# A two-helix minibinder on a DUF6714 family protein

The surface in question belongs to a DUF6714 family protein from Burkholderia multivorans, and is formed by several helices and their neighboring loops, including a glycine-rich stretch. The binder has 68 residues. All structures and binding outcomes here are computer predictions, not laboratory measurements.

Target sequence: MKIDFSVFDNHFFPSGEPIGYGGGIEPRDVEDFFRRRRRFDVTLGDLNNVYEHDPSACLEFMLPRAFAFFLPAFMQISILDYEEADVISDTVVYRLCDMAKGRADDNLSAVLSSYTHEQLEVIPNFFGNEQNRMETLQSRFGF

Starting binder: MKRAEKILEYAKKKLASLKKLTKEGNSDPEEINRTIKVILYLLEAILNYSGDFKSEVEKILKEIIKII

This is the structural model for those sequences.
């Protein structure tokens, strides 16, 4: 399945708004890492080799507006580099599910309220791609 | 099977981070909460790949409950 990420432009997150959630060590490192990168300058190589923590946790330590801004980059990594993305792919899926089901502090529709209709369509397409992977595992293990 | 084991190792590393955060008197409560959420996401992923690690998942959950 091909998902059109060109509906998101490649620019820096607004300089006047914080990225990282809270003042702790890991949220500050999220702030420093993502502040210096445009949306799609975020690469798997940099996540694995430059970011000093578990890259699968990055989105969790982001404030909602930053989460929405950088989410497309993580979805793209999950689709294009699935094997090397490792647990990043899994945590993106479960984070989105948690928000959609109302189990997170912020609900998905509120977090993605800034998305255009074309941008919003990336979300169900991403879930469809990930659900095919999950259905394959279910079939193999008899779920 | 390799993937579930790998995710379990990440969960154990993040649990160690949680223990460090909760022992420090100045730790940000939101960082603690978010660290817990990451562990829970990893545990859910483990169970979707294999039921073989159910005992290990339960052990980690009990350790989180003790920390809270």
């Amino acid at each position: 399945m091909k998902i059109d990420f060109s509906v998101f432009d490649n620019h820096f997150f607004p300089s006047g708004e914080p990225i990282g959630y809270g003042g702790g060590i890991e949220p500050r490192d999220v702030e420093d890492f993502f502040r210096r990168r445009r949306r799609f300058d975020v690469t798997l190589g940099d996540l694995n080799n430059v970011y000093e923590h578990d890259p699968s946790a990055c989105l969790e330590f982001m404030l909602p507006r930053a989460f929405a801004f950088f989410l497309p980059a993580f979805m793209q990594i999950s689709i294009l580099d699935y094997e090397e993305a490792d647990v990043i792919s899994d945590t993106v899926v479960y984070r989105l599910c948690d928000m959609a089901k109302g189990r997170a502090d912020d609900n998905l529709s509120a977090v993605l309220s800034s998305y255009t209709h074309e941008q919003l369509e990336v979300i169900p397409n991403f879930f469809g791609n990930e659900q095919n992977r999950m259905e394959t595992l279910q079939s193999r293990f008899g779920f | 099977m390799k993937r579930a084991e790998k995710i379990l190792e990440y969960a154990k590393k993040k649990l160690a981070s949680l223990k460090k955060l909760t022992k420090e008197g100045n730790s940000d409560p939101e960082e603690i909460n978010r660290t817990i959420k990451v562990i829970l996401y990893l545990l859910e992923a483990i169970l979707n790949y294999s039921g073989d690690f159910k005992s290990e998942v339960e052990k980690i959950l009990k350790e989180i409950i003790k920390i809270i």

Each candidate makes changes to the baseline, the best binder so far, and is compared with it. The starting binder has no reliably modelled position on the target, so its residues have no known contacts.

## The binder's second helix and its neighbors

How does p.Arg34Asn/p.Glu44Asp, which shortens two side chains on the second helix, compare with the baseline in predicted affinity? It falls short and is set aside. The binder still has no settled position, so contacts cannot explain the decline.

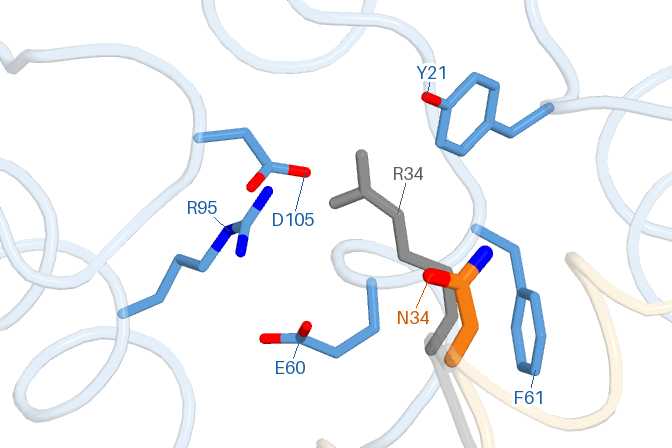
The p.Arg34Asn change near target Tyr21, Glu60 and Phe61, with the old side chain gray, the new one orange and target residues blue. Each close-up shows one of several predicted models, with close polar atoms joined by dashes; a bond that most other predictions lack is treated as absent in the text.

Does p.Lys6Arg/p.Lys14Gln/p.Val38Ile/p.Glu44Arg, spread over both helices, enhance predicted affinity? No, it diminishes it. The placement remains uncertain, and none of the four changes can be singled out.

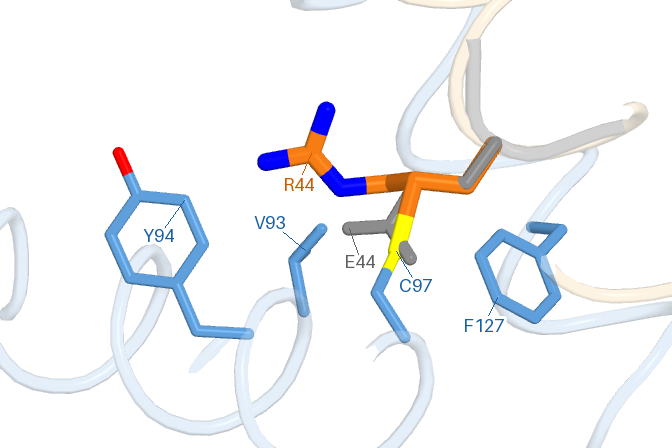
The p.Glu44Arg change near target Val93, Tyr94 and Phe127, with the old binder laid onto the new pose.

What is the computed consequence of p.Tyr10Lys/p.Arg34Gly/p.Tyr41Asp? Decline. Two aromatic rings and a long basic side chain are gone, but without a dependable structure the cause stays open.

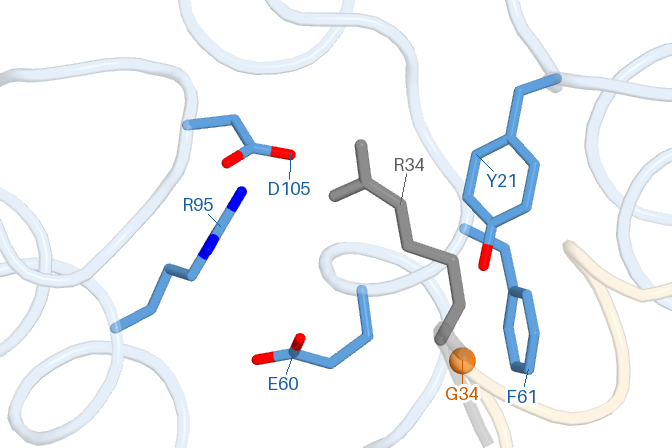
The p.Arg34Gly change near target Tyr21, Glu60 and Phe61.

Is p.Arg3Asn/p.Glu44Val/p.Asn48Ile predicted to bind more strongly? No, it appears to bind more weakly. The added hydrophobic side chains on the second helix bring no well-defined interface.

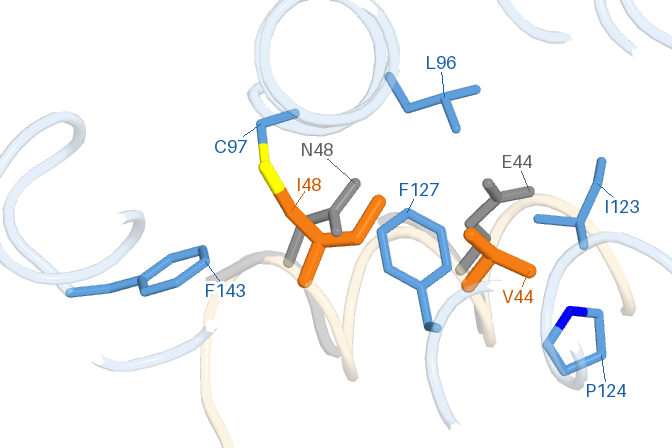
The p.Asn48Ile/p.Glu44Val changes near target Leu96, Ile123 and Phe127, with the old binder laid onto the new pose.

Is predicted binding lost or gained with p.Lys6Arg/p.Glu31Lys/p.Arg34Phe/p.Val38Lys? It declines, again with no trustworthy contacts to say why. The starting binder remains the baseline.

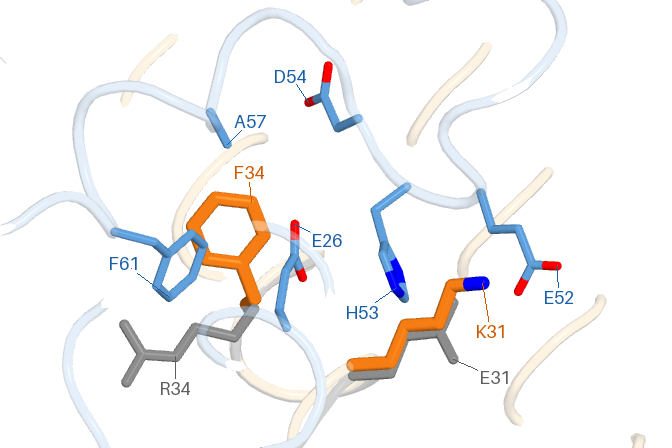
The p.Arg34Phe/p.Glu31Lys changes near target Glu26, His53 and Phe61, with the old binder laid onto the new pose.

How does p.Thr22Ala/p.Arg34Gly/p.Leu42Phe compare with that baseline? It is predicted to outperform it by a wide margin, and all three changes carry forward. The binder now takes a definite position, with its Phe42 against target Val87 and Thr91. Binder Gly34 only grazes target Glu60 and Phe61, and Ala22 makes no lasting contact.

The ring may supply a hydrophobic anchor while glycine lets the helix lie close. Neither is tested alone, and Gly34 also appears in an earlier candidate that fares worse than the start.

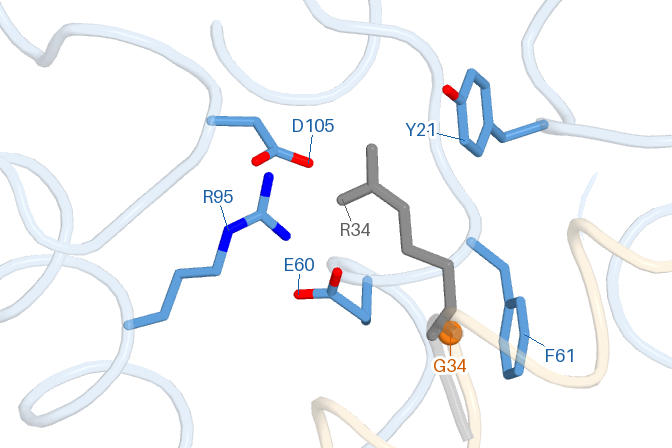
The p.Arg34Gly change beside target Glu60 and Phe61, with Tyr21 and Arg95 also drawn.

## The target's helices and glycine-rich loop

Does p.Arg3Tyr/p.Ile7Arg/p.Asp28Glu/p.Tyr41Phe enhance predicted affinity? In the baseline, binder Arg3 forms a salt bridge with target Asp90 and a hydrogen bond to the backbone of target Asp86, while Ile7 rests on target Asp90. Binder Asp28 lies along target Gly22 and Gly23. Binder Tyr41 hydrogen-bonds to target Glu60 and lies against target Tyr94, Arg95 and Asp98.

Predicted affinity is greatly diminished, and the binder loses its definite position. Removing the arginine's charge and the tyrosine's hydroxyl could both contribute.

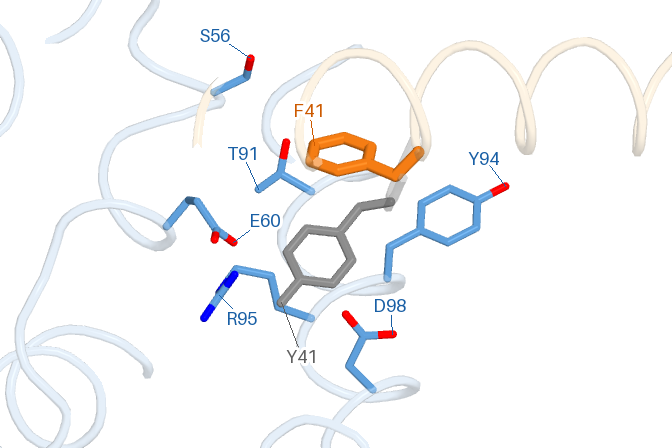
The p.Tyr41Phe change among target Glu60, Tyr94, Arg95 and Asp98.

What verdict describes the modelled effect of p.Glu31Asp/p.Glu44Phe? Binder Glu31 hydrogen-bonds to the backbone of target Ile25 and Glu26, and Glu44 touches target Tyr94 and pairs with target Arg103.

Decline, and a steep one, leaving no reliable placement. Aspartate keeps the charge but may be too short to reach the backbone, and phenylalanine cannot form the salt bridge.

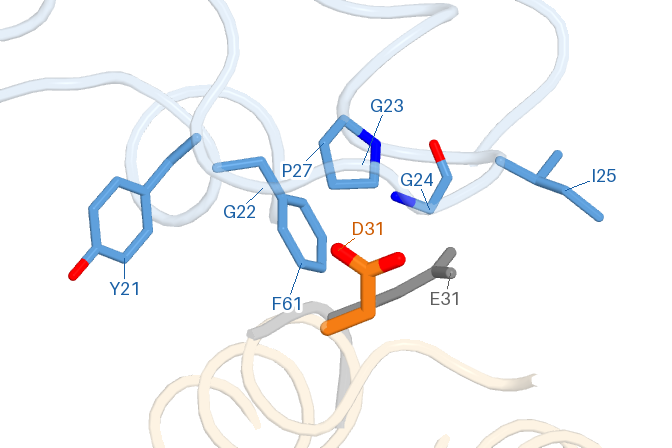
The p.Glu31Asp change near target Gly24, Ile25 and Pro27, with the variant laid onto the earlier design's pose.

Is p.Phe42Thr/p.Ala45Trp/p.Asn48Val predicted to bind more strongly? Binder Phe42 sits on target Val87 and Thr91, Ala45 touches target Tyr94, and Asn48 hydrogen-bonds to that same tyrosine.

No, it appears to bind far more weakly, with no settled position. Threonine probably covers too little, tryptophan may crowd a place suited to alanine, and valine's side chain cannot hydrogen-bond.

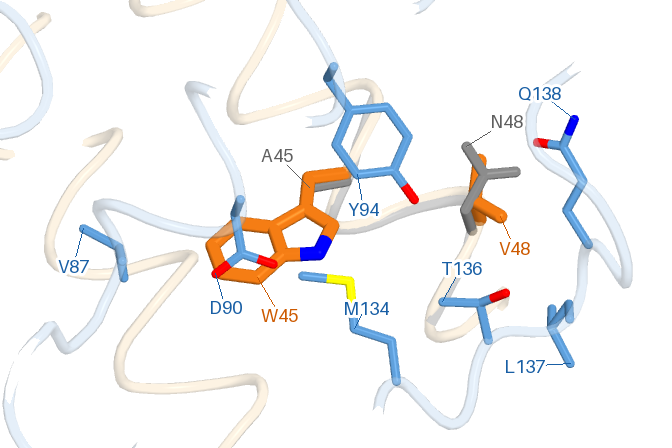
The p.Ala45Trp/p.Asn48Val changes near target Asp90 and Tyr94, with the variant laid onto the earlier design's pose.

## The binder's first helix

Is predicted binding lost or gained with p.Tyr10Lys/p.Ser17Phe? Binder Tyr10 hydrogen-bonds to target Asp86 and leans on target Val87, while Ser17 has no consistent partner.

It is gained, by a large margin, and this candidate becomes the baseline. Binder Lys10 keeps touching target Val87 and forms salt bridges with target Asp54 and Asp86. Binder Phe17 settles on target Ile25 and His53. A positive charge between two acids and a ring on a previously unused patch are both plausible gains, though their shares are unknown.

Other contacts shift too: binder Ile7 moves from target Asp90 to Val87, and binder Arg3 and Lys6 give up salt bridges with target Asp90 and Asp86, respectively.

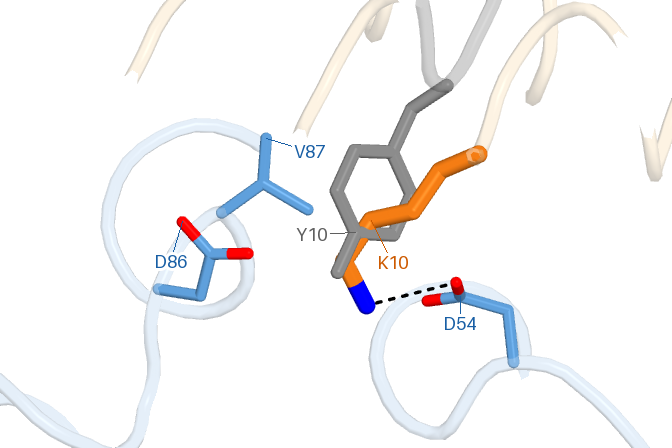
The p.Tyr10Lys change beside target Asp54, Asp86 and Val87.

## Along the second helix

How does p.Glu30Phe/p.Val38Leu/p.Phe42Val/p.Glu44Tyr compare in predicted affinity? Binder Glu30 meets target Tyr21 through packing and a backbone hydrogen bond, Val38 fits against target Ala57 and Glu60, and Glu44 touches target Tyr94. Binder Phe42 now spans target Asp54, Ser56, Val87 and Thr91.

The candidate falls far short, and its position becomes uncertain. Shrinking residue 42 while enlarging residue 38 may spoil the fit between the helices, but the other changes could matter too.

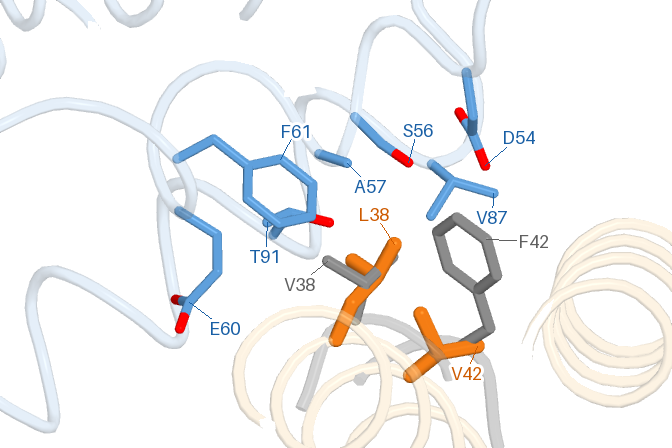
The p.Phe42Val/p.Val38Leu changes near target Ser56, Ala57, Val87 and Thr91.

Does p.Glu30Thr/p.Thr35Val/p.Tyr41Gln/p.Tyr49Met enhance predicted affinity? Binder Glu30 contacts target Tyr21, and Thr35 brushes target Phe61. Binder Tyr41 lies along target Thr91, Tyr94 and Arg95 and hydrogen-bonds to target Asp98, while Tyr49 hydrogen-bonds to target Asp90.

No, predicted affinity drops sharply, and no dependable arrangement remains. A likely cost is the loss of the tyrosines, each offering a broad ring and a hydroxyl for an acidic partner.

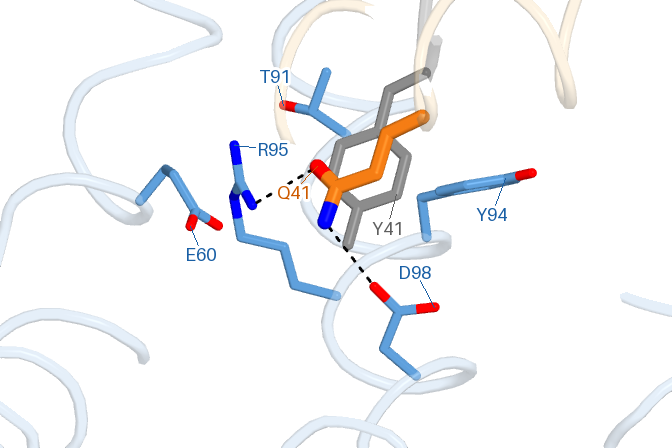
The p.Tyr41Gln change among target Thr91, Tyr94, Arg95 and Asp98.

What is the computed effect of p.Glu31Ile/p.Lys37Glu/p.Glu44Arg? Binder Glu31 hydrogen-bonds to the backbone of target Ile25 and Glu26, Lys37 rests on target Glu60 near target Arg95, and Glu44 touches target Tyr94.

Decline, a large one, with the binder no longer clearly placed. Isoleucine cannot make the glutamate's hydrogen bonds, and an acid at position 37 may be repelled by target Glu60.

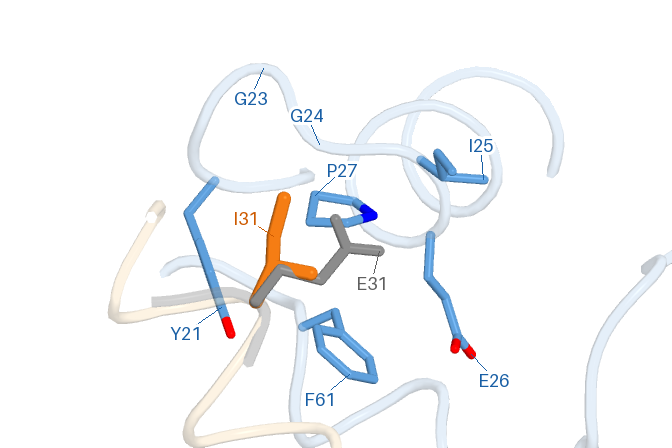
The p.Glu31Ile change near target Ile25, Glu26 and Pro27, with the variant laid onto the earlier design's pose.

## Charged and aromatic contacts on both helices

Is p.Lys2Thr/p.Lys6Arg/p.Glu30Arg/p.Lys37Arg predicted to bind more strongly? Binder Lys2 has no regular contact, Lys6 hardly reaches target Asp86, Glu30 meets target Tyr21, and Lys37 rests on target Glu60.

Yes, it appears to bind more strongly, and all four changes enter the baseline. Binder Arg6 forms a salt bridge with target Asp86, and Arg37 forms one with target Glu60 despite staying near target Arg95. Binder Arg30 keeps the packing and backbone bond with target Tyr21, and Thr2 stays out of the interface. Arginine's reach and broad charged tip probably suit these acids, although no change is isolated.

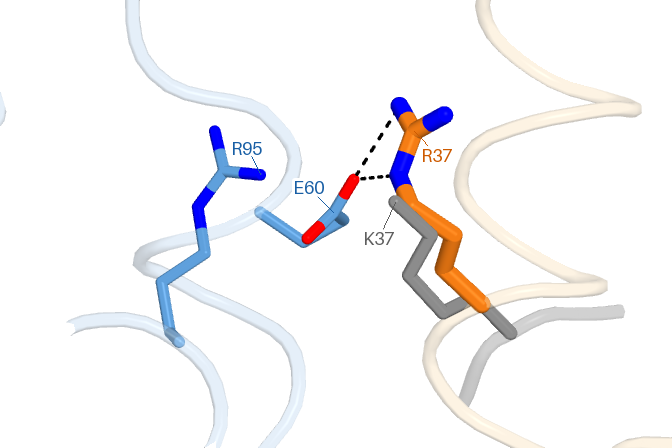
The p.Lys37Arg change beside target Glu60 and Arg95.

Is predicted binding lost or gained with p.Arg6His/p.Phe17Tyr/p.Tyr41Arg? Binder Arg6 pairs with target Asp86, Phe17 covers target Ile25 and His53, and Tyr41 runs from target Thr91 to its hydrogen bond with Asp98.

It declines, and the baseline stands. Binder His6 has no stable partner, and Tyr17 keeps target His53 but loses Ile25. Binder Arg41 gains salt bridges with target Glu60 and Asp98, yet leaves target Thr91 and sits near the like charge of target Arg95. The new ion pairs apparently do not offset the combined losses.

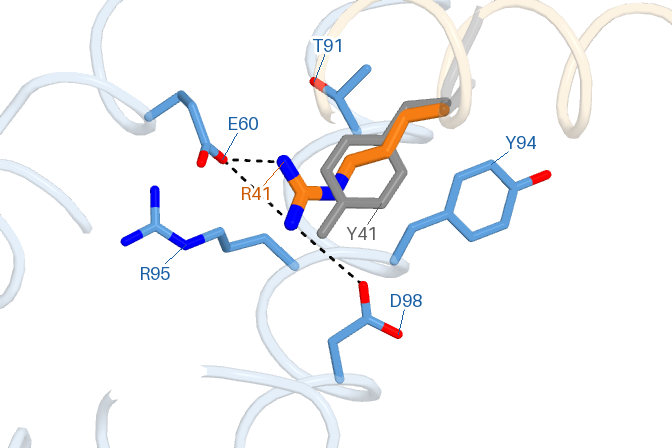
The p.Tyr41Arg change among target Glu60, Tyr94, Arg95 and Asp98.

How does p.Phe17Leu/p.Phe42Thr compare in predicted affinity? Binder Phe17 rests on target Ile25 and His53, and Phe42 on target Asp54, Ser56, Val87 and Thr91.

It falls far short of the baseline. Binder Leu17 merely skims target Glu26, and Thr42 scarcely reaches target Val87. Binder Lys10 also stops packing against target Asp54 and Val87. The smaller side chains seem unable to fill the space that the two rings occupy.

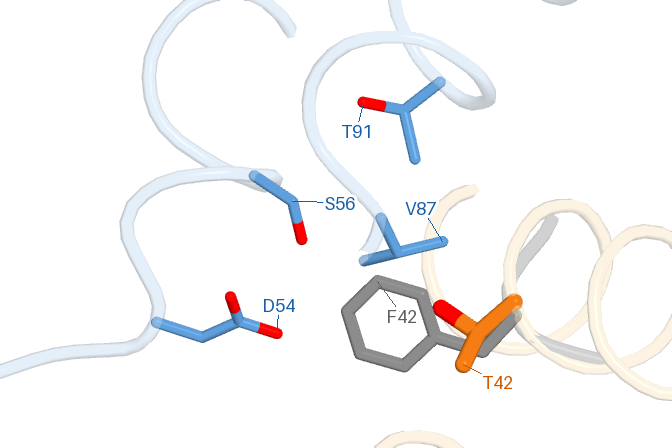
The p.Phe42Thr change near target Asp54, Ser56, Val87 and Thr91.

Does p.Lys14Phe/p.Glu44Leu/p.Asn48Tyr enhance predicted affinity? Binder Lys14 forms a salt bridge with target Glu26, Glu44 touches target Tyr94, and Asn48 hydrogen-bonds to that tyrosine.

No, it is much diminished, and the binder's position becomes unreliable. The more hydrophobic replacements give up an ion pair and may disturb the polar fit around target Tyr94.

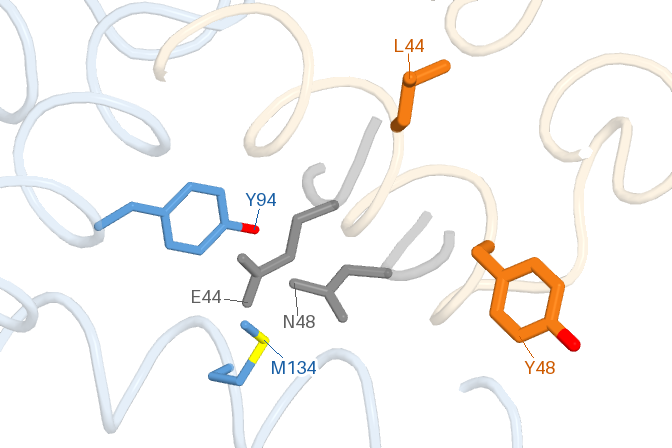
The p.Asn48Tyr/p.Glu44Leu changes near target Tyr94 and Met134, with the variant laid onto the earlier design's pose.

## The whole interface

The best design overall is the baseline reached with p.Lys2Thr/p.Lys6Arg/p.Glu30Arg/p.Lys37Arg, which also carries p.Thr22Ala/p.Arg34Gly/p.Leu42Phe and p.Tyr10Lys/p.Ser17Phe. It is predicted to bind far better than the start, through a confidently modelled interface.

Final binder: MTRAERILEKAKKKLAFLKKLAKEGNSDPREINGTIRVILYFLEAILNYSGDFKSEVEKILKEIIKII

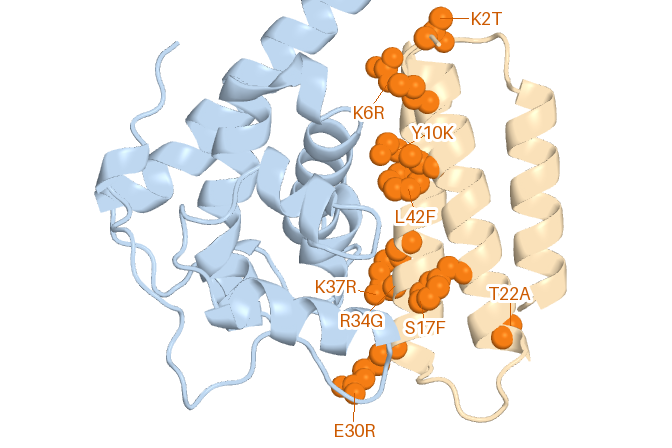
The final complex, with the target pale blue, the binder pale orange and side chains that differ from the start as orange spheres.

What does this target want from a binder? Because every candidate combines changes, preferences at single positions are inferences. The predictions favor aromatic packing: binder Phe42 over target Val87 and Thr91, Phe17 on target Ile25 and His53, and Tyr41 along target Tyr94 with its hydroxyl at target Asp98.

Around those rings, they favor long basic side chains facing the target's acids: binder Arg3 at Glu83, Arg6 at Asp86, Lys10 between Asp54 and Asp86, Lys14 at Glu26, and Arg37 at Glu60. Hydrogen bonds complete the fit, from binder Glu31 to the backbone of target Ile25 and Glu26, Asn48 to target Tyr94, and Tyr49 to target Tyr82 and Asp90. The favored design stays compact at binder Gly34, Val38 and Ala45.

The predictions argue against shrinking the rings, shortening binder Glu31, placing an acid opposite target Glu60, or trading established polar contacts for hydrophobic bulk.